The target was a bacterial sulfurtransferase of the TusA family, with this sequence: MTASDVKENVILVDCINQNCPMPLVNTRATIMKSKKGDIIKVIGTHPQSFEEIPMALDAMGKKIIEKRQEGNKWYIVFEV

Its site was a mostly helical surface of mixed hydrophobic and charged character, and the binder began as this nanobody: QVQLQESGGGLVQAGGSLRLSCAASGSISGIISTGWYRQAPGKEREFVATINSKGRTYYADSVKGRFTISRDNAKNTVYLQMNSLKPEDTAVYYCAVLKLDEDDEDDFDFYWGQGTQVTVSS

Predicted complex (target, then binder):
Amino acid sequence: MTASDVKENVILVDCINQNCPMPLVNTRATIMKSKKGDIIKVIGTHPQSFEEIPMALDAMGKKIIEKRQEGNKWYIVFEV
Amino acid sequence: QVQLQESGGGLVQAGGSLRLSCAASGSISGIISTGWYRQAPGKEREFVATINSKGRTYYADSVKGRFTISRDNAKNTVYLQMNSLKPEDTAVYYCAVLKLDEDDEDDFDFYWGQGTQVTVSS
């Protein structure tokens, strides 16, 4: 394993303009394809998903690194 | 796994009210949120309202002030009170829960009811 392999474990999930349930479905699918320690960044616009994704992550014991809302857009960064 | 039973749909005149019920049974542990979604003919299913395990509620802009979601934990039932109904509210209304997977608590999924028809005539 090289240092560049460690630095390239950030995974983007683009959910901009997606309606429920797609942001949660896509986040789940990405988690299932990832490895422990991978960093996932989910971006979106649907306000219900901005609350419910963190609630699901907390219930699963995943570490939320950052979440932020900027106008109608938001992002959530977490470790698998 | 979790089973959802919807009721309360029907035909109502514009300006009227309906109350939808979603009773959850079976595997009900790990529910994160319960919500209502609707699909009109020829349109995509859209979010209407949700209530999460912390009691916070969210509404689509098109229903704010007219619809109220609530929960009766003793009955494992979530309600959608729909007031001041408009023909544009005509749709099949689906109950859905977001919950941890029964077999893998490191996973979550949506579970959907069969839907109940709401028809609002002018």

With each chain numbered sequentially, the site comprised target P21, L24, V25, R28, P47, Q48, E51, E52, M55, A56, A59 and M60 in helices, and N19, C20 and H46 in loops. All structures and changes in binding came from computation, not experiment. Each variant was built on and compared with the reference, the best design up to that point. The first reference was the starting nanobody, which could not be placed reliably on the target.

K54N/T57I/F110Y was predicted to strengthen binding greatly and became the reference. The nanobody now took up a defined position. In CDR3, Y110 lay against target P21, L24 and V25 and formed a hydrogen bond with target E52, which a phenylalanine side chain cannot do. In CDR2, N54 hydrogen-bonded to target E51 and touched M55, while I57 had no consistent partner. Because the replacements came together, none could be credited alone.

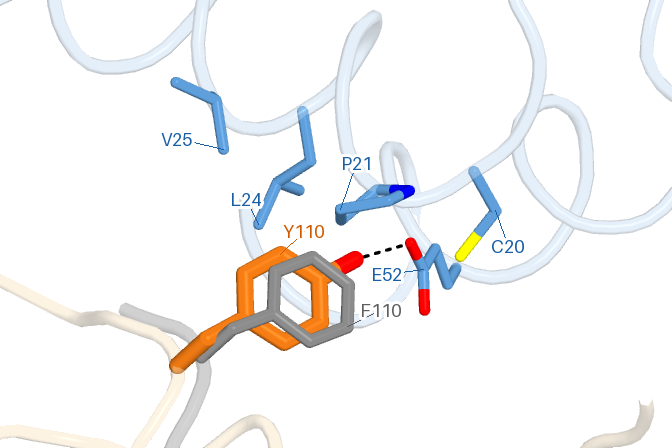
F110Y beside target C20, P21, L24, V25 and E52, with the old side chain gray, the new one orange and target residues blue. Each close-up shows one of several predicted models, with close polar atoms joined by dashes; the discussion ignores those that don't recur across predictions.

I32V, in CDR1, was computed to be highly unfavorable. The isoleucine had rested on target M55 and A56, and with valine no reliable complex emerged. Valine is also branched and hydrophobic but is one carbon smaller, which suggested that this patch needed the full reach of isoleucine.

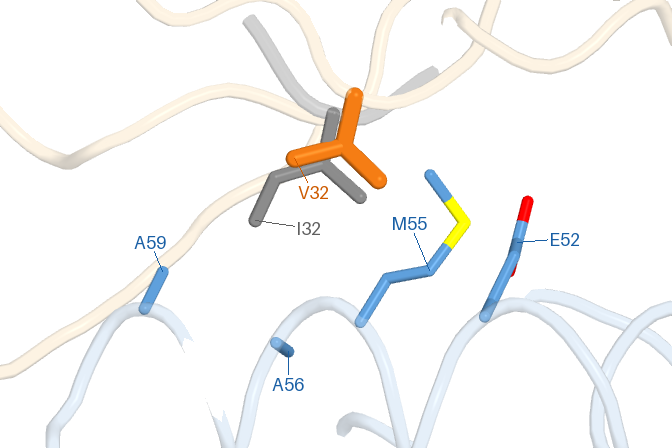
I32V with target E52, M55, A56 and A59.

N52T/D107G/Y110H was predicted to weaken binding severely. Each position gave up a polar interaction: T52 lacked the hydrogen bond to target E51, G107 the salt bridge to R28, and H110 the hydrogen bond to E52, along with the contact with V25. Framework packing against target C20 and P21 and the bond from binder N54 to target E51 also went, although binder Y37 gained a hydrogen bond to target Q48. The cost could not be divided among the replacements.

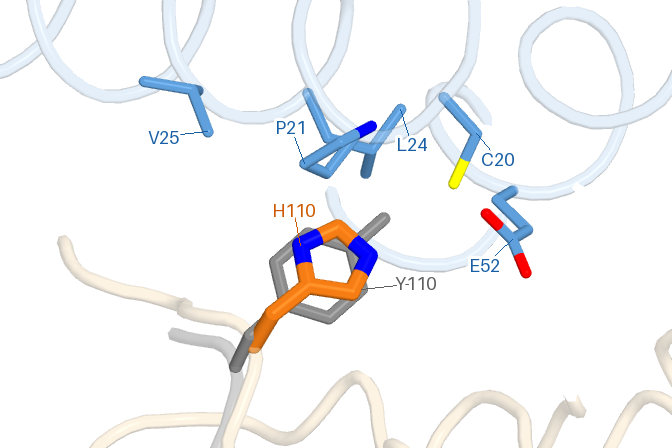
Y110H with target C20, P21, L24, V25 and E52.

For R56N/D106W/F108W, the computed effect was strongly unfavorable. The tryptophans reached more hydrophobic surface, W106 meeting target I31 and M32, and W108 adding I31 and L57. However, N56 offered target E51 only a hydrogen bond in place of a salt bridge, binder N54 lost its bond to that glutamate, and framework contacts with target C20 and P21 disappeared. The added bulk apparently did not make up for these losses.

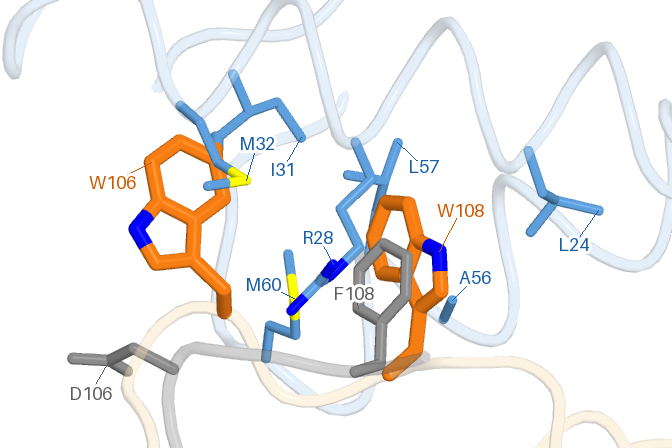
F108W and D106W with target L24, R28, I31, M32, A56, L57 and M60.

Y110H on its own was predicted to be very harmful. Histidine stayed against target P21 and L24 but no longer reached V25 or bonded to E52, and binder N54 again lost its bond to target E51. The smaller ring probably could not span both the hydrophobic patch and the carboxylate. This replacement could have accounted for much of the earlier triple variant's decline, though that did not clear its companions.

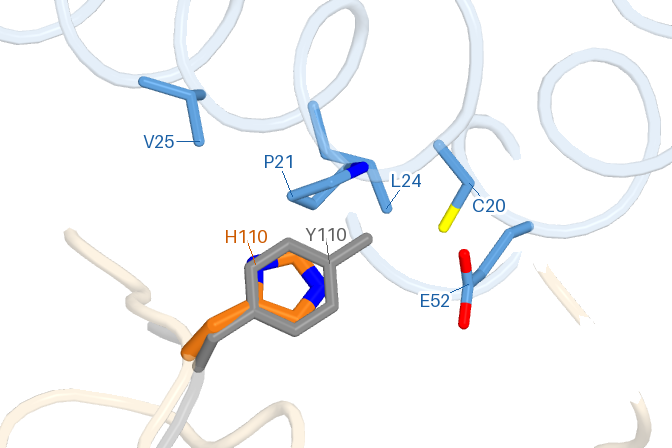
The single replacement Y110H with target C20, P21, L24, V25 and E52.

With R56Y, binding was predicted to weaken sharply. Arginine had lain along target E51 and paired with its charge, whereas tyrosine found no lasting contact. Binder Y37, F47 and T50 also lost interactions with target P21, C20 and Q48, respectively. Both variants lacking R56 had disturbed the framework contacts, so its salt bridge may have helped to orient the whole nanobody.

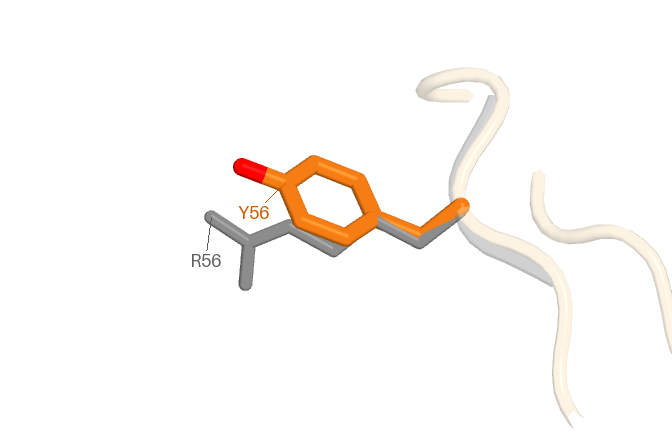
R56Y, with the old binder laid onto the new pose and no target residue near enough to draw.

F108E was computed to be very unfavorable. Phenylalanine had sat among target L24, R28, A56 and M60, with its backbone hydrogen-bonded to R28, and the variant had no dependable binding position. Despite the nearby arginine, these surroundings were largely nonpolar, and burying a carboxylate there was probably costly.

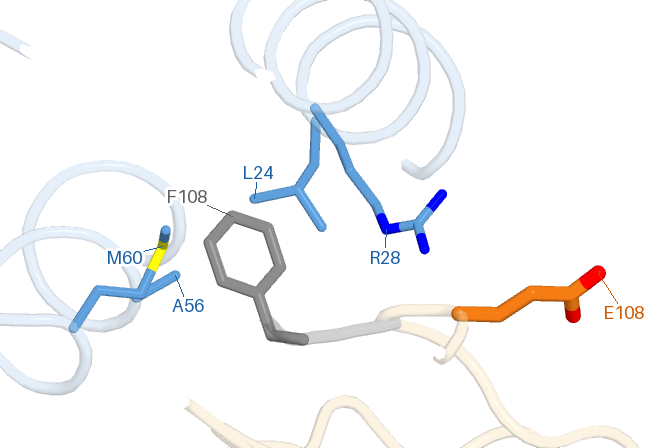
F108E, laid onto the earlier design's pose, with target L24, R28, A56 and M60.

L98Y, in CDR3, was predicted to be highly harmful. Leucine had fitted against target L24 and E52, but with tyrosine the nanobody could no longer be placed with confidence. A long, rigid ring may have been too large for the space between them.

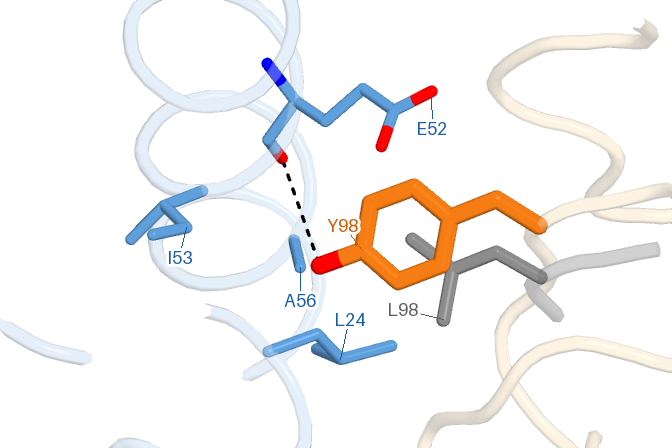
L98Y with target L24, E52, I53 and A56.

Taken alone, N52T was predicted to weaken binding substantially. Threonine kept the contact with target M55 but lost the hydrogen bond to E51, and binder Y37 came away from target P21. Either the missing amide or the branching of threonine close to the backbone might have been responsible, and the contacts did not distinguish the two.

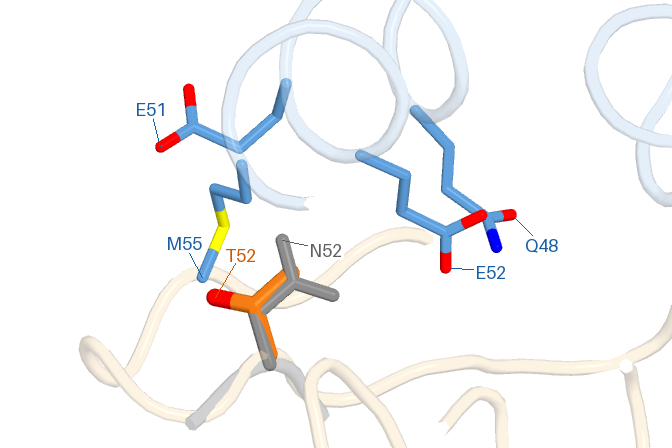
N52T with target Q48, E51, E52 and M55.

The computed effect of L98Q was strongly unfavorable. Glutamine still touched target E52 but left L24. Binder S33 lost its hydrogen bond to target E52, and the framework withdrew from target C20 and P21, although binder Y110 picked up a contact with that cysteine. Together with L98Y, this suggested that the position needed a nonpolar side chain of moderate size.

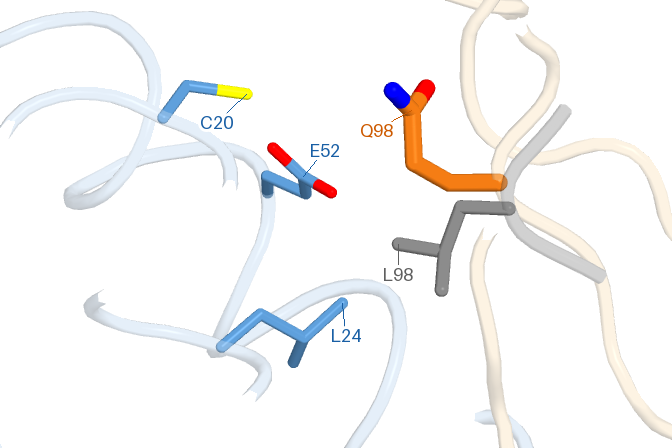
L98Q with target C20, L24 and E52.

Y110N was predicted to be severely harmful, and no trustworthy complex was obtained. Asparagine can form hydrogen bonds, but it probably lacked both the length to reach target E52 and the broad face with which tyrosine had covered P21, L24 and V25.

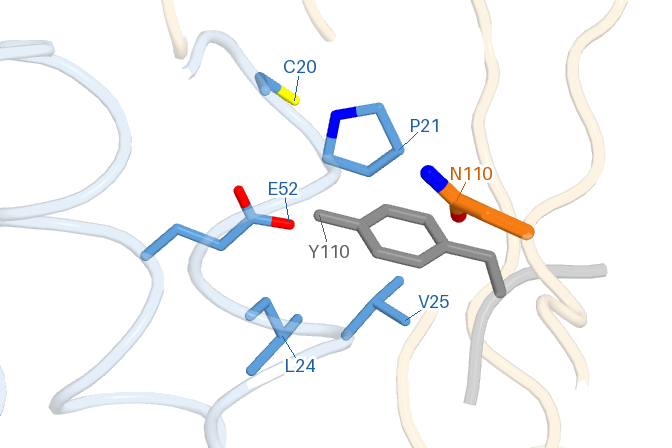
Y110N with target C20, P21, L24, V25 and E52.

Y58F, in CDR2, was computed to be favorable and was carried into the reference. The ring remained against target P47, Q48 and E51, while removal of the hydroxyl ended a hydrogen bond to E51. That bond may not have repaid the cost of taking the hydroxyl out of water, particularly with binder R56 already engaging the same glutamate.

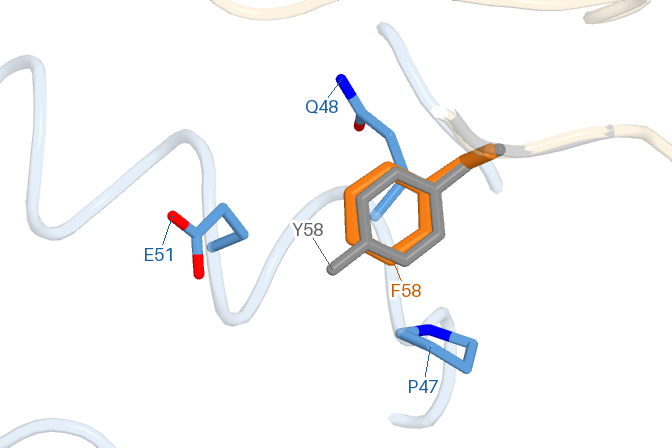
Y58F with target P47, Q48 and E51.

E105Q was predicted to be harmless but no improvement, so the reference kept glutamate. Both side chains only grazed target M60, which suggested that the charge at this CDR3 position mattered little.

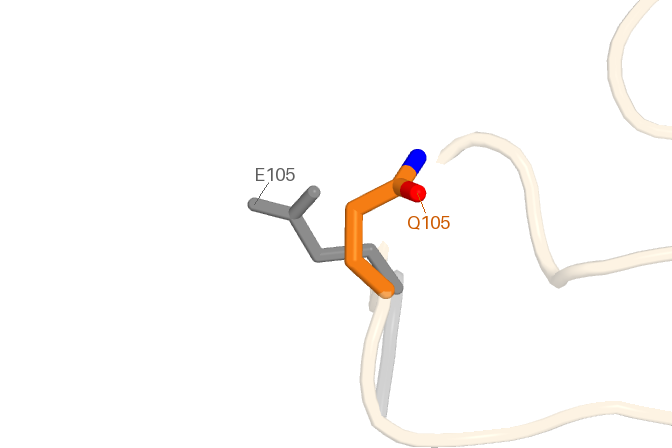
E105Q, with no target residue close enough to be shown.

L100P was predicted to strengthen binding, and this variant became the reference. Leucine had leaned on target A59, whereas proline only brushed A59 and M60. Elsewhere, binder N52 gained a hydrogen bond to target Q48, and binder N54 left target M55. The local contacts did not explain the gain, though proline might have restrained CDR3 in a suitable shape.

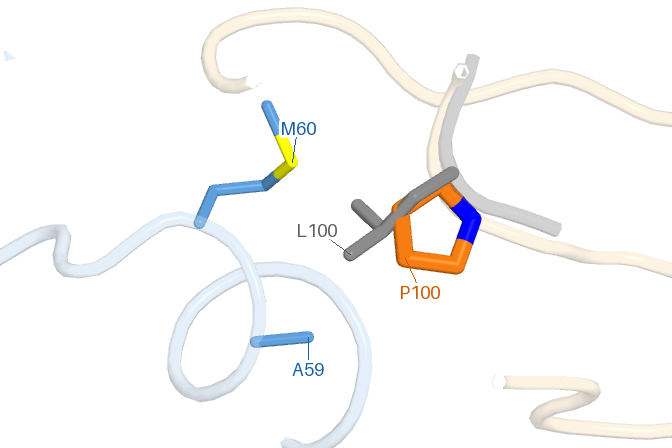
L100P with target A59 and M60.

D109E was computed to be unfavorable. Aspartate had nestled against target R28 and formed a salt bridge with it, but glutamate hardly met the arginine, and binder Y110 lost its packing against target E52. As the charge was unchanged, the extra methylene most likely carried the carboxylate out of position.

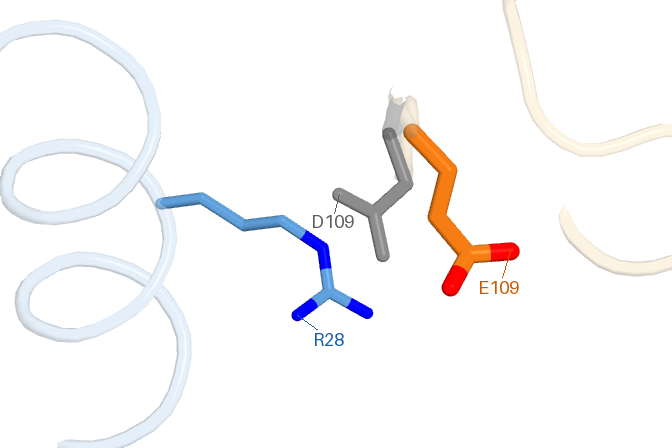
D109E with target R28.

F108I was predicted to be helpful and joined the reference. In the preceding model, phenylalanine had contacted target L24, R28, I31, A56 and M60. Isoleucine kept the backbone hydrogen bond to R28 and settled against A59 and M60, while binder N52 lost its bond to target Q48. The narrower set of contacts did not itself explain the improvement. A compact hydrophobic side chain may simply have fitted more easily, a reading consistent with the glutamate and tryptophan variants.

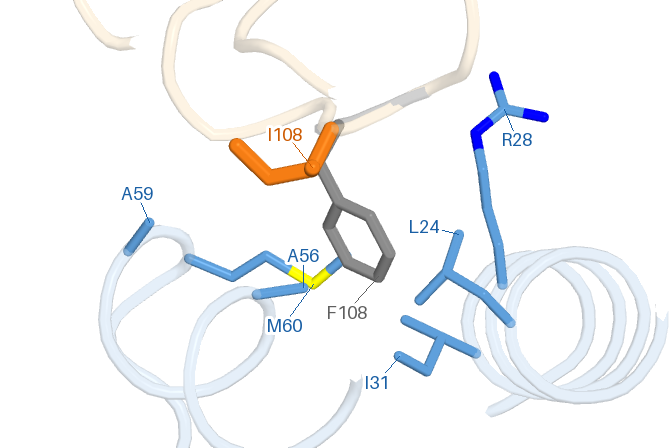
F108I with target L24, R28, I31, A56, A59 and M60.

N52T, repeated on this reference, was computed to be highly unfavorable. Both residues touched target M55, and this time asparagine had no hydrogen bond to the target to lose. Binder S33, Y37 and N54 gained interactions with target E52, Q48 and E51, respectively, but binder Y37, F47 and Y110 lost packing against target P21, C20 and V25. The recurring penalty therefore seemed to reflect the shape of CDR2 or the seating of the nanobody more than any one bond.

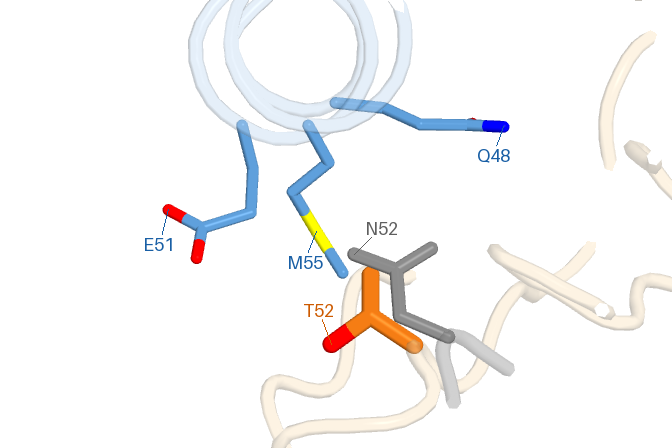
N52T with target Q48, E51 and M55.

S33A/D103Y/D109T was predicted to weaken binding greatly, leaving no convincing arrangement of the two proteins. It removed the serine hydroxyl that had bonded to target E52 and the carboxylate at position 109 that had paired with target R28. Binder D103 had made no regular contact. The two lost interactions were plausible causes, but none of the replacements was tried separately.

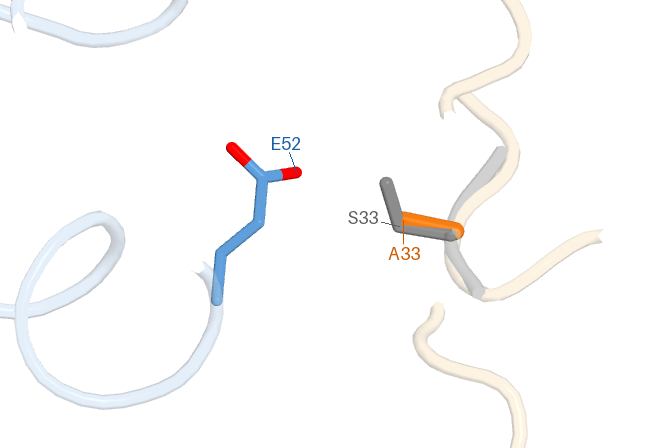
S33A, laid onto the earlier design's pose, with target E52.

Y110L was predicted to be very harmful. Leucine retained only the contact with target P21, giving up L24, V25 and E52, and binder T50 lost its hydrogen bond to target Q48. Hydrophobicity alone appeared insufficient here, just as the smaller polar side chains had been.

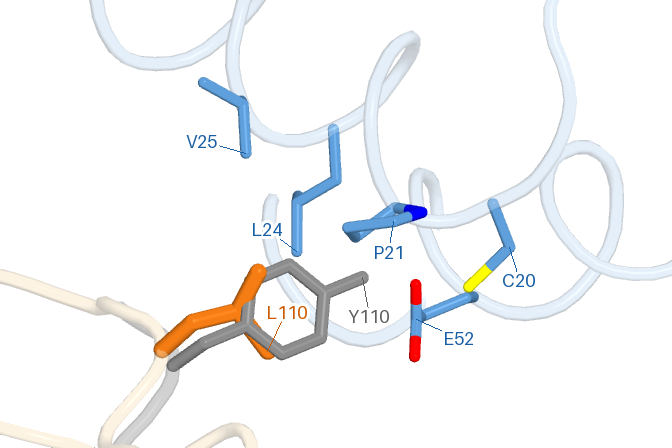
Y110L with target C20, P21, L24, V25 and E52.

The best design overall carried K54N/T57I/Y58F/L100P/F108I/F110Y. It had a confidently modelled interface and was predicted to bind far better than the starting nanobody. Its sequence was: QVQLQESGGGLVQAGGSLRLSCAASGSISGIISTGWYRQAPGKEREFVATINSNGRIFYADSVKGRFTISRDNAKNTVYLQMNSLKPEDTAVYYCAVLKPDEDDEDDIDYYWGQGTQVTVSS

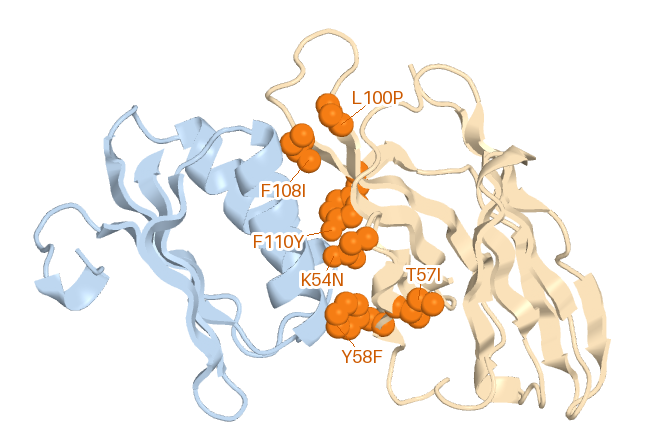
The whole final complex, with the target pale blue, the binder pale orange and side chains that differ from the start as orange spheres.

The predictions favored a binder that covered the target's hydrophobic patches with closely sized side chains. Tyrosine was preferred at binder position 110, where it lay across target P21, L24 and V25 while bonding to E52. Leucine suited position 98 against target L24, and isoleucine suited both position 32, against target M55 and A56, and position 108, against target A59 and M60. Phenylalanine at 58, over target P47 and Q48, and proline at 100 were also favored. Framework Y37, F47 and W112 covered the area around target C20 and P21. They were never replaced, but lost contacts from the first two often accompanied weaker predicted binding.

Around this packing, the models favored well-placed polar partners: binder R56 for target E51, binder S33 for target E52, binder T50 for target Q48, and binder D107, D109 and the backbone of 108 for target R28. Among these polar side chains, only R56 and D109 were supported by single replacements. The predictions argued against threonine in place of N52, a shorter side chain at 32, a bulky or polar one at 98, a negative charge at 108, a longer acid at 109, and giving up either the arginine at 56 or the tyrosine at 110.